Side chains at the interface of a minibinder and an RES domain protein

The target is an RES domain-containing protein, shown here as what may be a single domain of it: MRLYRIAPERFLANLSGRGASYHDGARWNDPGHPVLYFGTSASVAMLEMGNYIPDPRLVPKDFRLGIYDVQSSAVEKIGVDELADGWDLFPPPEHTRRLGTAFLSAARNLILLVPSTAAAGIDQVAVVNPLHPDMDNVSLIDIRARIYNPRLFQGIQ

The starting design is a 67-residue minibinder: SYFDSLVYIFKNEPLTFDEKMEIVKLLLDDLDNRDDDDEEEDERYLQTIKDAVQEIFDDDGYFDFPF

Predicted structure:
Amino acid sequence: MRLYRIAPERFLANLSGRGASYHDGARWNDPGHPVLYFGTSASVAMLEMGNYIPDPRLVPKDFRLGIYDVQSSAVEKIGVDELADGWDLFPPPEHTRRLGTAFLSAARNLILLVPSTAAAGIDQVAVVNPLHPDMDNVSLIDIRARIYNPRLFQGIQ
Amino acid sequence: SYFDSLVYIFKNEPLTFDEKMEIVKLLLDDLDNRDDDDEEEDERYLQTIKDAVQEIFDDDGYFDFPF
Repeated sequence: MRLYRIAPERFLANLSGRGASYHDGARWNDPGHPVLYFGTSASVAMLEMGNYIPDPRLVPKDFRLGIYDVQSSAVEKIGVDELADGWDLFPPPEHTRRLGTAFLSAARNLILLVPSTAAAGIDQVAVVNPLHPDMDNVSLIDIRARIYNPRLFQGIQ
Repeated sequence: SYFDSLVYIFKNEPLTFDEKMEIVKLLLDDLDNRDDDDEEEDERYLQTIKDAVQEIFDDDGYFDFPF
């Protein structure tokens, strides 16, 4: 499958999973669990970044879209119908953190597919366990610039 | 000022990634709600916010978005 994330270009090859989500926790992990977050499409990755950087004037110049190839059948998923209300709120609720931490700790699969907070939960985020053996089958295959069209948000006053 | 106080907190307090990003949103909201004609000052404030965002991602520990 193909996975997508946005980061400074120098970090796109870094798959350690020891970034901000590892240190502080995130929607699908408690602190202290190595983890990688990807969109299952370029659009999901861009929309999820928009929850943090909602104005294209603020996007750092060295930000790039990384495109990754993942060759593994070690995939599980949680549908939106399996989640309690408030799963998409900020700050993230405890019940999504517990589900993701259980996935990471079990180490059965490489990828947990979860609903994205974008687009009414229709599209997916990939929660990836960087400690899973199938991480050897993850490779960065392309890097793209211009992750926002300059026309995006031009009408915001 | 409120803007300057937020910048001080951002630079000097021990903050998580999410807390830093919330301050960035508050700074941007403050800039967008300014009722003044000083375009040069607004550009300096915007540059301050851009520098803050860049600093978050220049830290070796904060290169991902925690979706």

All structures and effects described here are model predictions, plausible but untested by experiment.

The binder's second helix lies against target D24, Y52, L58 and F90, and its third against target R10, I53, R57 and P60. Its C-terminal loop runs past target A20 and ends among target Y37, F38, E48 and V125. Each variant mutates the parent sequence, the best binder so far.

Binder D32 forms a salt bridge with target R57, F57 touches target R10, I53 and F63, and P66 meets target S21 and Y52. Which is predicted to bind more tightly, the D32K, F57L, P66D variant or the parent sequence? The parent, by a wide margin. The model cannot place the variant reliably. A lysine beside arginine, a smaller hydrophobe or an aspartate replacing a packed proline could each contribute.

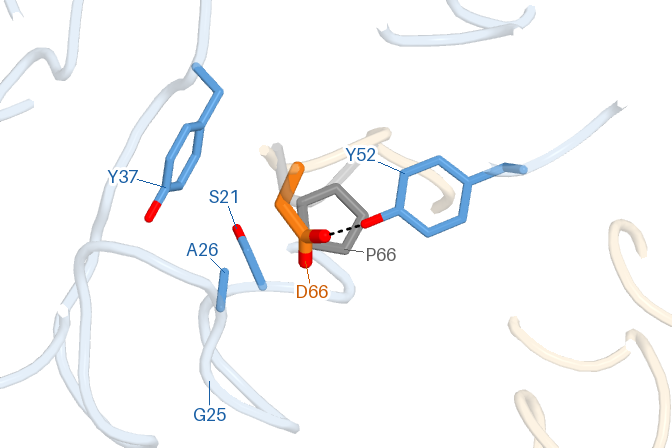
P66D near target S21, Y37 and Y52, with the old side chain gray, the new one orange and target residues blue. Dashes in these pictures mark polar contacts in a single prediction; the text counts only contacts that most of the models share.

Binder G61, in the C-terminal loop, shares a backbone hydrogen bond with target A20. Does G61K make the modelled association less stable? No, it becomes more stable, and G61K is kept. Lysine preserves that bond and reaches target H23. The added contact probably outweighs the loss of binder F57's backbone bond to target R10.

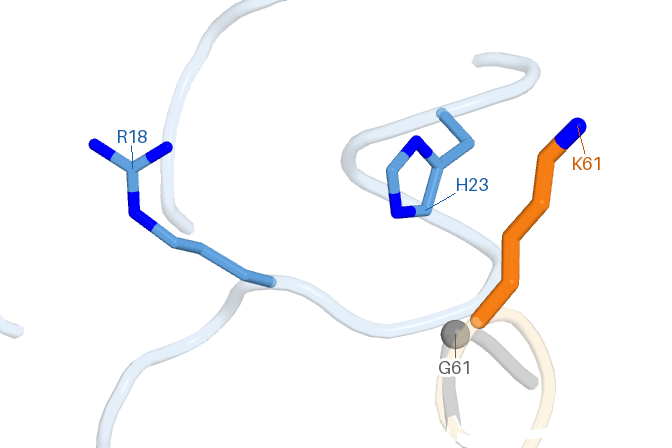
G61K with target R18 and H23.

Binder K50, in the third helix, touches target R57, and loop residue F63 rests against target F11, N14 and G19. Is predicted binding worse or better with K50Q and F63G? Neither, so the parent stays. Glutamine hydrogen-bonds to target R57's backbone, glycine gives up most of the ring's contact, and binder D64 gains a salt bridge with target R5. Gains and losses may cancel.

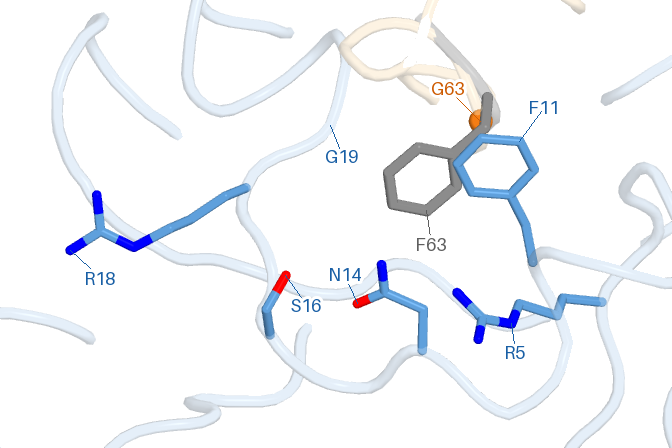
F63G with target F11, N14, R18 and G19.

Binder V53, in the third helix, sits against target P60. Does V53Y compromise predicted binding? Yes, and it is dropped. Tyrosine adds target P54 and L58 and a hydrogen bond to target Y52's backbone. However, binder K25 loses target N51 and Y52, and binder F57 loses target I53, suggesting that the large ring crowds its neighbours.

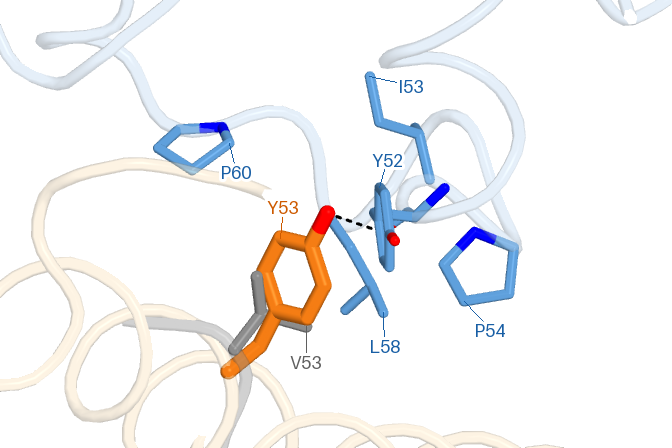
V53Y with target Y52, P54, L58 and P60.

Binder L46, in the third helix, only grazes target R57 and L58, while loop residue D64 hydrogen-bonds to target A20's backbone. What is the predicted outcome of L46D with D64F? Severely impaired binding, so both are discarded. No reliable binding arrangement emerges. Phenylalanine has no hydrogen-bonding group in its side chain, and aspartate puts charge near a leucine, so either could be responsible.

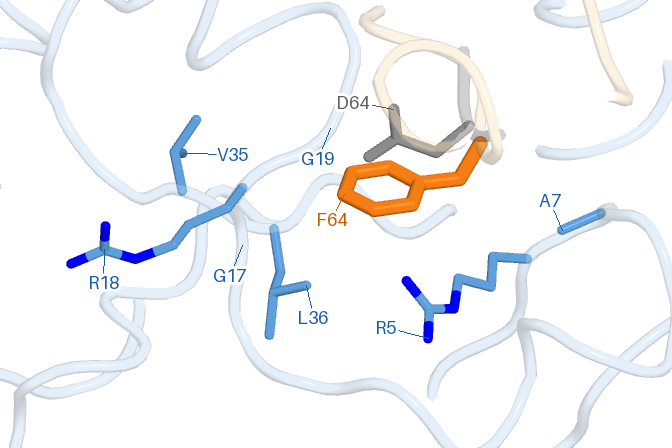
D64F with target R5, R18 and G19.

Binder F57 touches target I53 and F63, and F65 nestles among target M49, Y52, I53 and F63. Which is expected to bind more tightly, the F57M, F65I variant or the parent sequence? They look equivalent, and the parent stays. Both new residues lose target I53 but hold the other contacts, and binder F67 gains target A45. This patch appears to accept some nonaromatic hydrophobes.

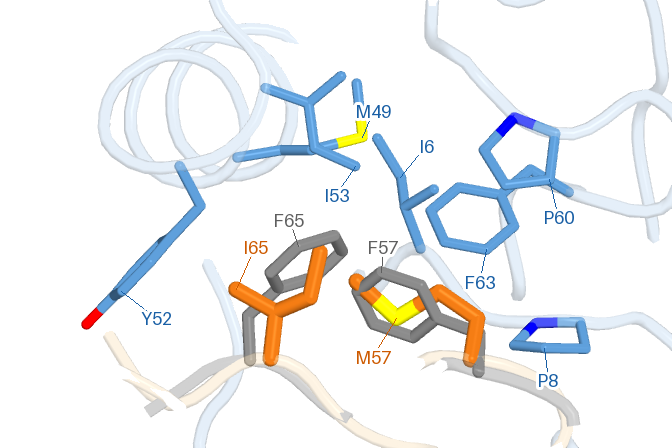
F65I and F57M with target M49, Y52, I53 and F63.

Binder loop residue D60 lies against target F11, and F65 occupies the patch around target M49. Do D60E and F65I make the predicted association less stable? No, it becomes more stable, and both are carried forward. The longer glutamate keeps target F11 and hydrogen-bonds to target N14, while isoleucine retains target M49, Y52 and F63. The new bond is a plausible cause, though neither mutation is tested alone.

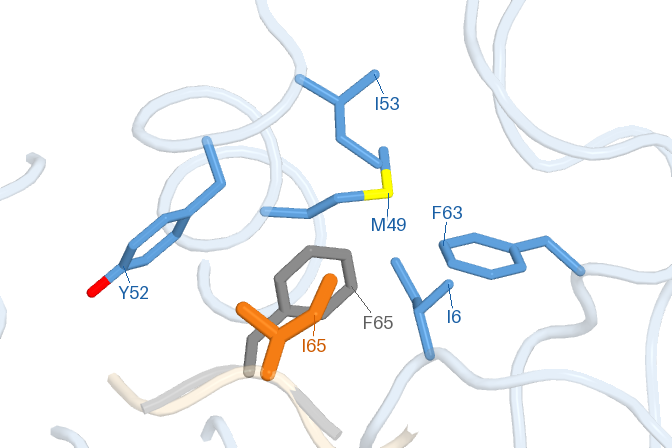
F65I with target M49, Y52, I53 and F63.

Binder M21, in the second helix, leans on target Y52, and terminal F67 fills a pocket of target Y37, F38, A45, E48 and V125. Is modelled binding worse or better with M21S and F67M? About the same, so neither is adopted. Methionine reaches the same pocket residues. Serine hydrogen-bonds to target Y52's backbone, perhaps offsetting contacts that binder K25 and P66 lose with that tyrosine.

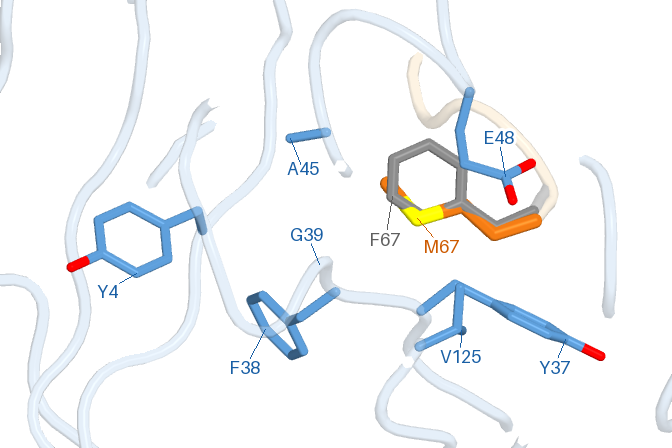
F67M with target Y37, F38, A45, E48 and V125.

Binder D32 pairs with target R57 but lies near the like-charged target D55, and L46 skims target R57 and L58. Do D32F and L46R compromise expected binding? Yes, and the parent stands. Phenylalanine only brushes target Q157, while the new arginine approaches target R57. Repulsion there is a likely contributor, and binder L28 also loses target D55.

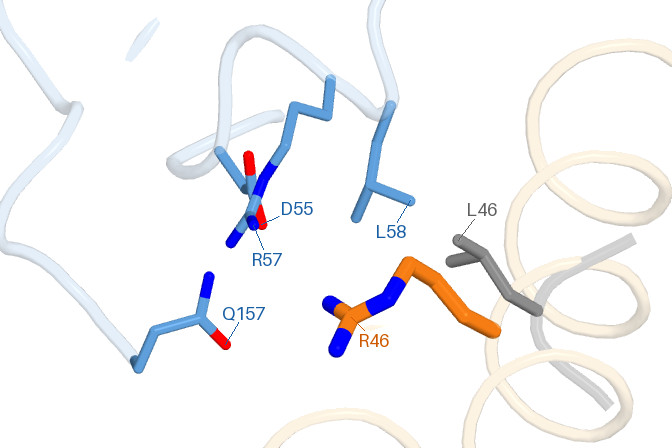
L46R with target D55, R57, L58 and Q157.

Binder K50 now just brushes target R57 and L58, third-helix I56 has no lasting target contact, and F67 sits in the terminal pocket. How do K50Q, I56T and F67M affect predicted binding? They improve it, and all three are kept. Glutamine hydrogen-bonds to target R57's backbone, methionine preserves the pocket contacts, and threonine stays clear. Replacing a positive charge near arginine may help, but K50Q and F67M have each appeared in a neutral variant, so credit is uncertain.

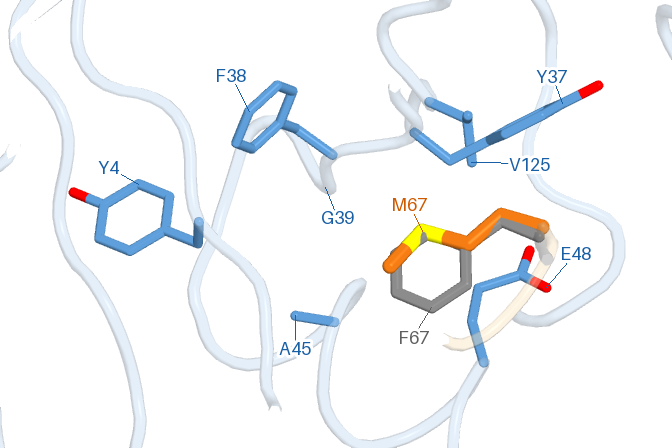
F67M in the parent sequence's pocket of target Y37, F38, A45, E48 and V125.

Binder K20, in the second helix, stays off the target, K61 engages target A20 and H23, and F63 touches target F11 and N14. Which is predicted to bind more tightly, the K20R, K61P, F63G variant or the parent sequence? The parent, which is retained. Arginine remains out of contact, and proline and glycine only graze the target. Proline, which has no backbone NH, loses both the A20 bond and H23. Since F63G was tolerated earlier, K61P is the likelier cause.

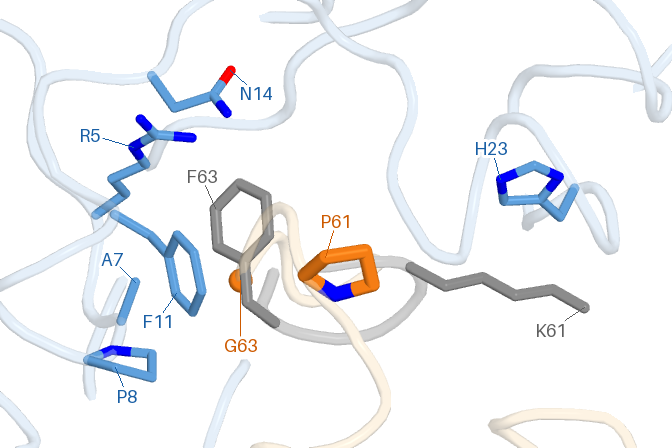
F63G and K61P with target F11, N14 and H23.

Binder M21 rests on target Y52, and D32 sits by target D55 and R57. Do M21S and D32L make the computed association less stable? Yes, so the pair is dropped. Serine again bonds to target Y52's backbone, leucine finds no lasting partner, and binder K25 loses target Y52. The contacts do not settle which mutation matters.

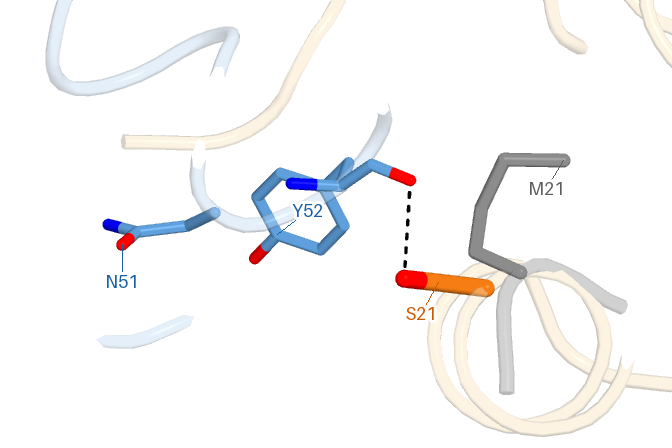
M21S with target N51 and Y52.

Binder M21 contacts target Y52, and M67 fills the terminal pocket. Is predicted binding worse or better with M21L and M67I? Much worse, and both are rejected. Leucine keeps target Y52, but isoleucine loses target A45. Binder T16 also leaves target D24, and binder D18 and E22 leave target F90. The branched side chains may fit poorly enough to shift the second helix.

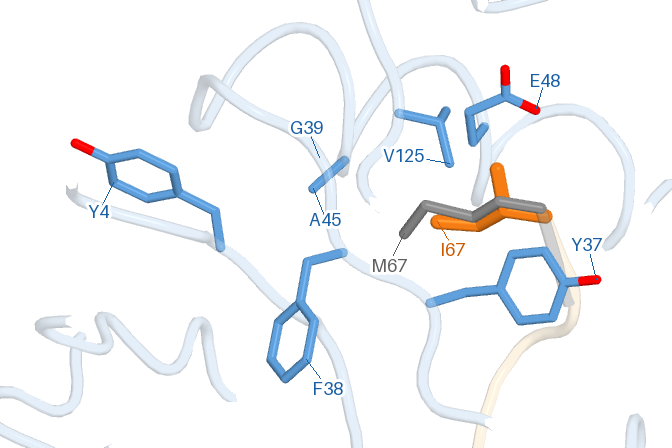
M67I with target Y37, F38, A45, E48 and V125.

Binder K25, in the second helix, hydrogen-bonds to target N51's backbone and touches target Y52 and P54. Binder F57 meets target I53 and F63, and Y62 lies on target A20. Do K25L, F57I and Y62K compromise modelled binding? Yes, severely, and the parent remains. Leucine holds only target P54, isoleucine trades target I53 for P60, and lysine makes a backbone bond with target A20. Binder T16 and F17 lose target D24, and F17 also loses A20, suggesting that several anchors loosen together.

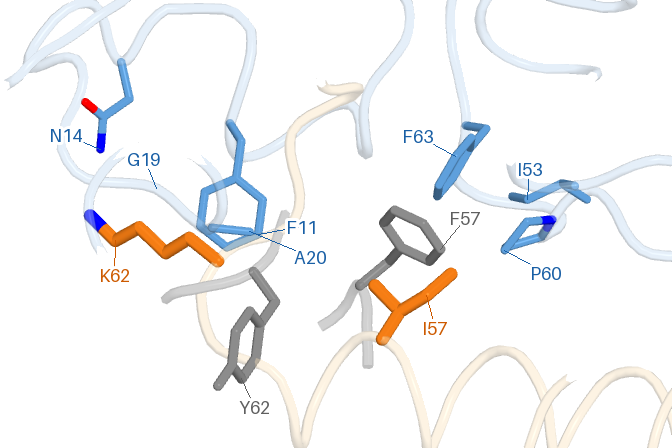
F57I and Y62K with target A20, I53, P60 and F63.

In the binder's second helix, L27 and D30 make no lasting target contact, while D32 lies by target D55 and R57. What is the predicted outcome of L27M, D30V and D32L? Improved binding, and all three are adopted. Methionine and valine stay off the target, and leucine just grazes target R57, so the contacts do not explain the gain. D32L also appeared in a weaker variant, but the salt bridge looks dispensable here.

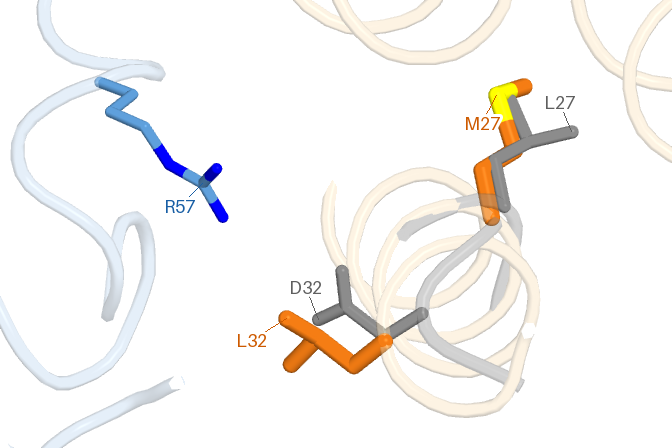
D32L and L27M with target R57.

Binder E22, in the second helix, touches target F90, I65 meets target M49 and Y52, and P66 lies against target A20 and Y52. Which is expected to bind more tightly, the E22T, I65V, P66N variant or the parent sequence? The parent, which stays. Asparagine hydrogen-bonds to target S21 and Y52, but the shorter threonine and valine lose their former partners. The new polar bonds apparently cannot repay the lost packing.

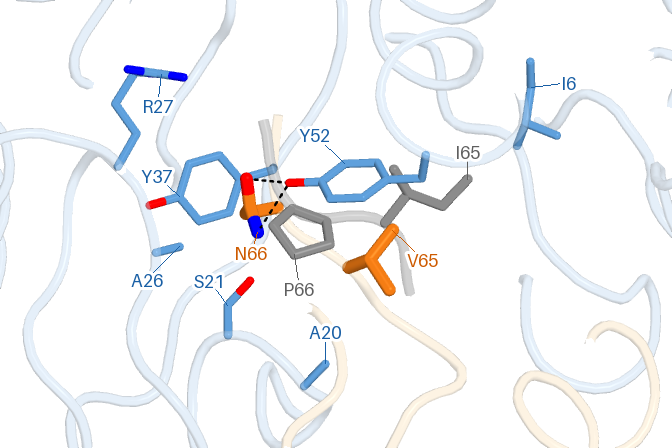
P66N and I65V with target A20, S21, Y37 and Y52.

The best design overall carries L27M, D30V, D32L, K50Q, I56T, D60E, G61K, F65I and F67M. Its interface is modelled with confidence, and it is predicted to bind far better than the starting design: SYFDSLVYIFKNEPLTFDEKMEIVKLMLDVLLNRDDDDEEEDERYLQTIQDAVQETFDDEKYFDIPM

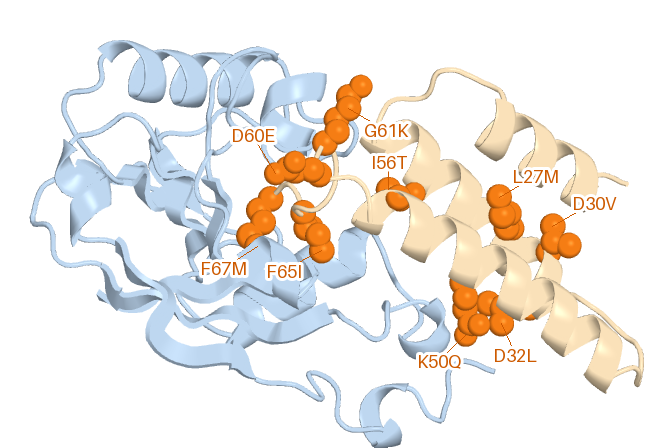
The whole final complex, with the target pale blue, the binder pale orange and side chains that differ from the start as orange spheres.

The predictions favor a binder that surrounds target Y52 with F17, M21, K25, I65 and P66 while keeping hold of target D24 and F90. They favor hydrophobic side chains at binder 57, 65 and 67, with phenylalanine or methionine in the terminal pocket, and a compact valine at 53. Lysine at binder 61, reaching target H23, is the only gain isolated by a single mutation. Glutamine at 50, glutamate at 60 and aspartate at 64 supply hydrogen bonds to target R57, N14 and A20.

The predictions disfavor tyrosine at binder 53. Less certainly, because these mutations came in groups, they disfavor charge at 46, proline at 61, isoleucine at 67, and replacing K25, D64 or P66. A new contact seems to help most when the surrounding ones survive.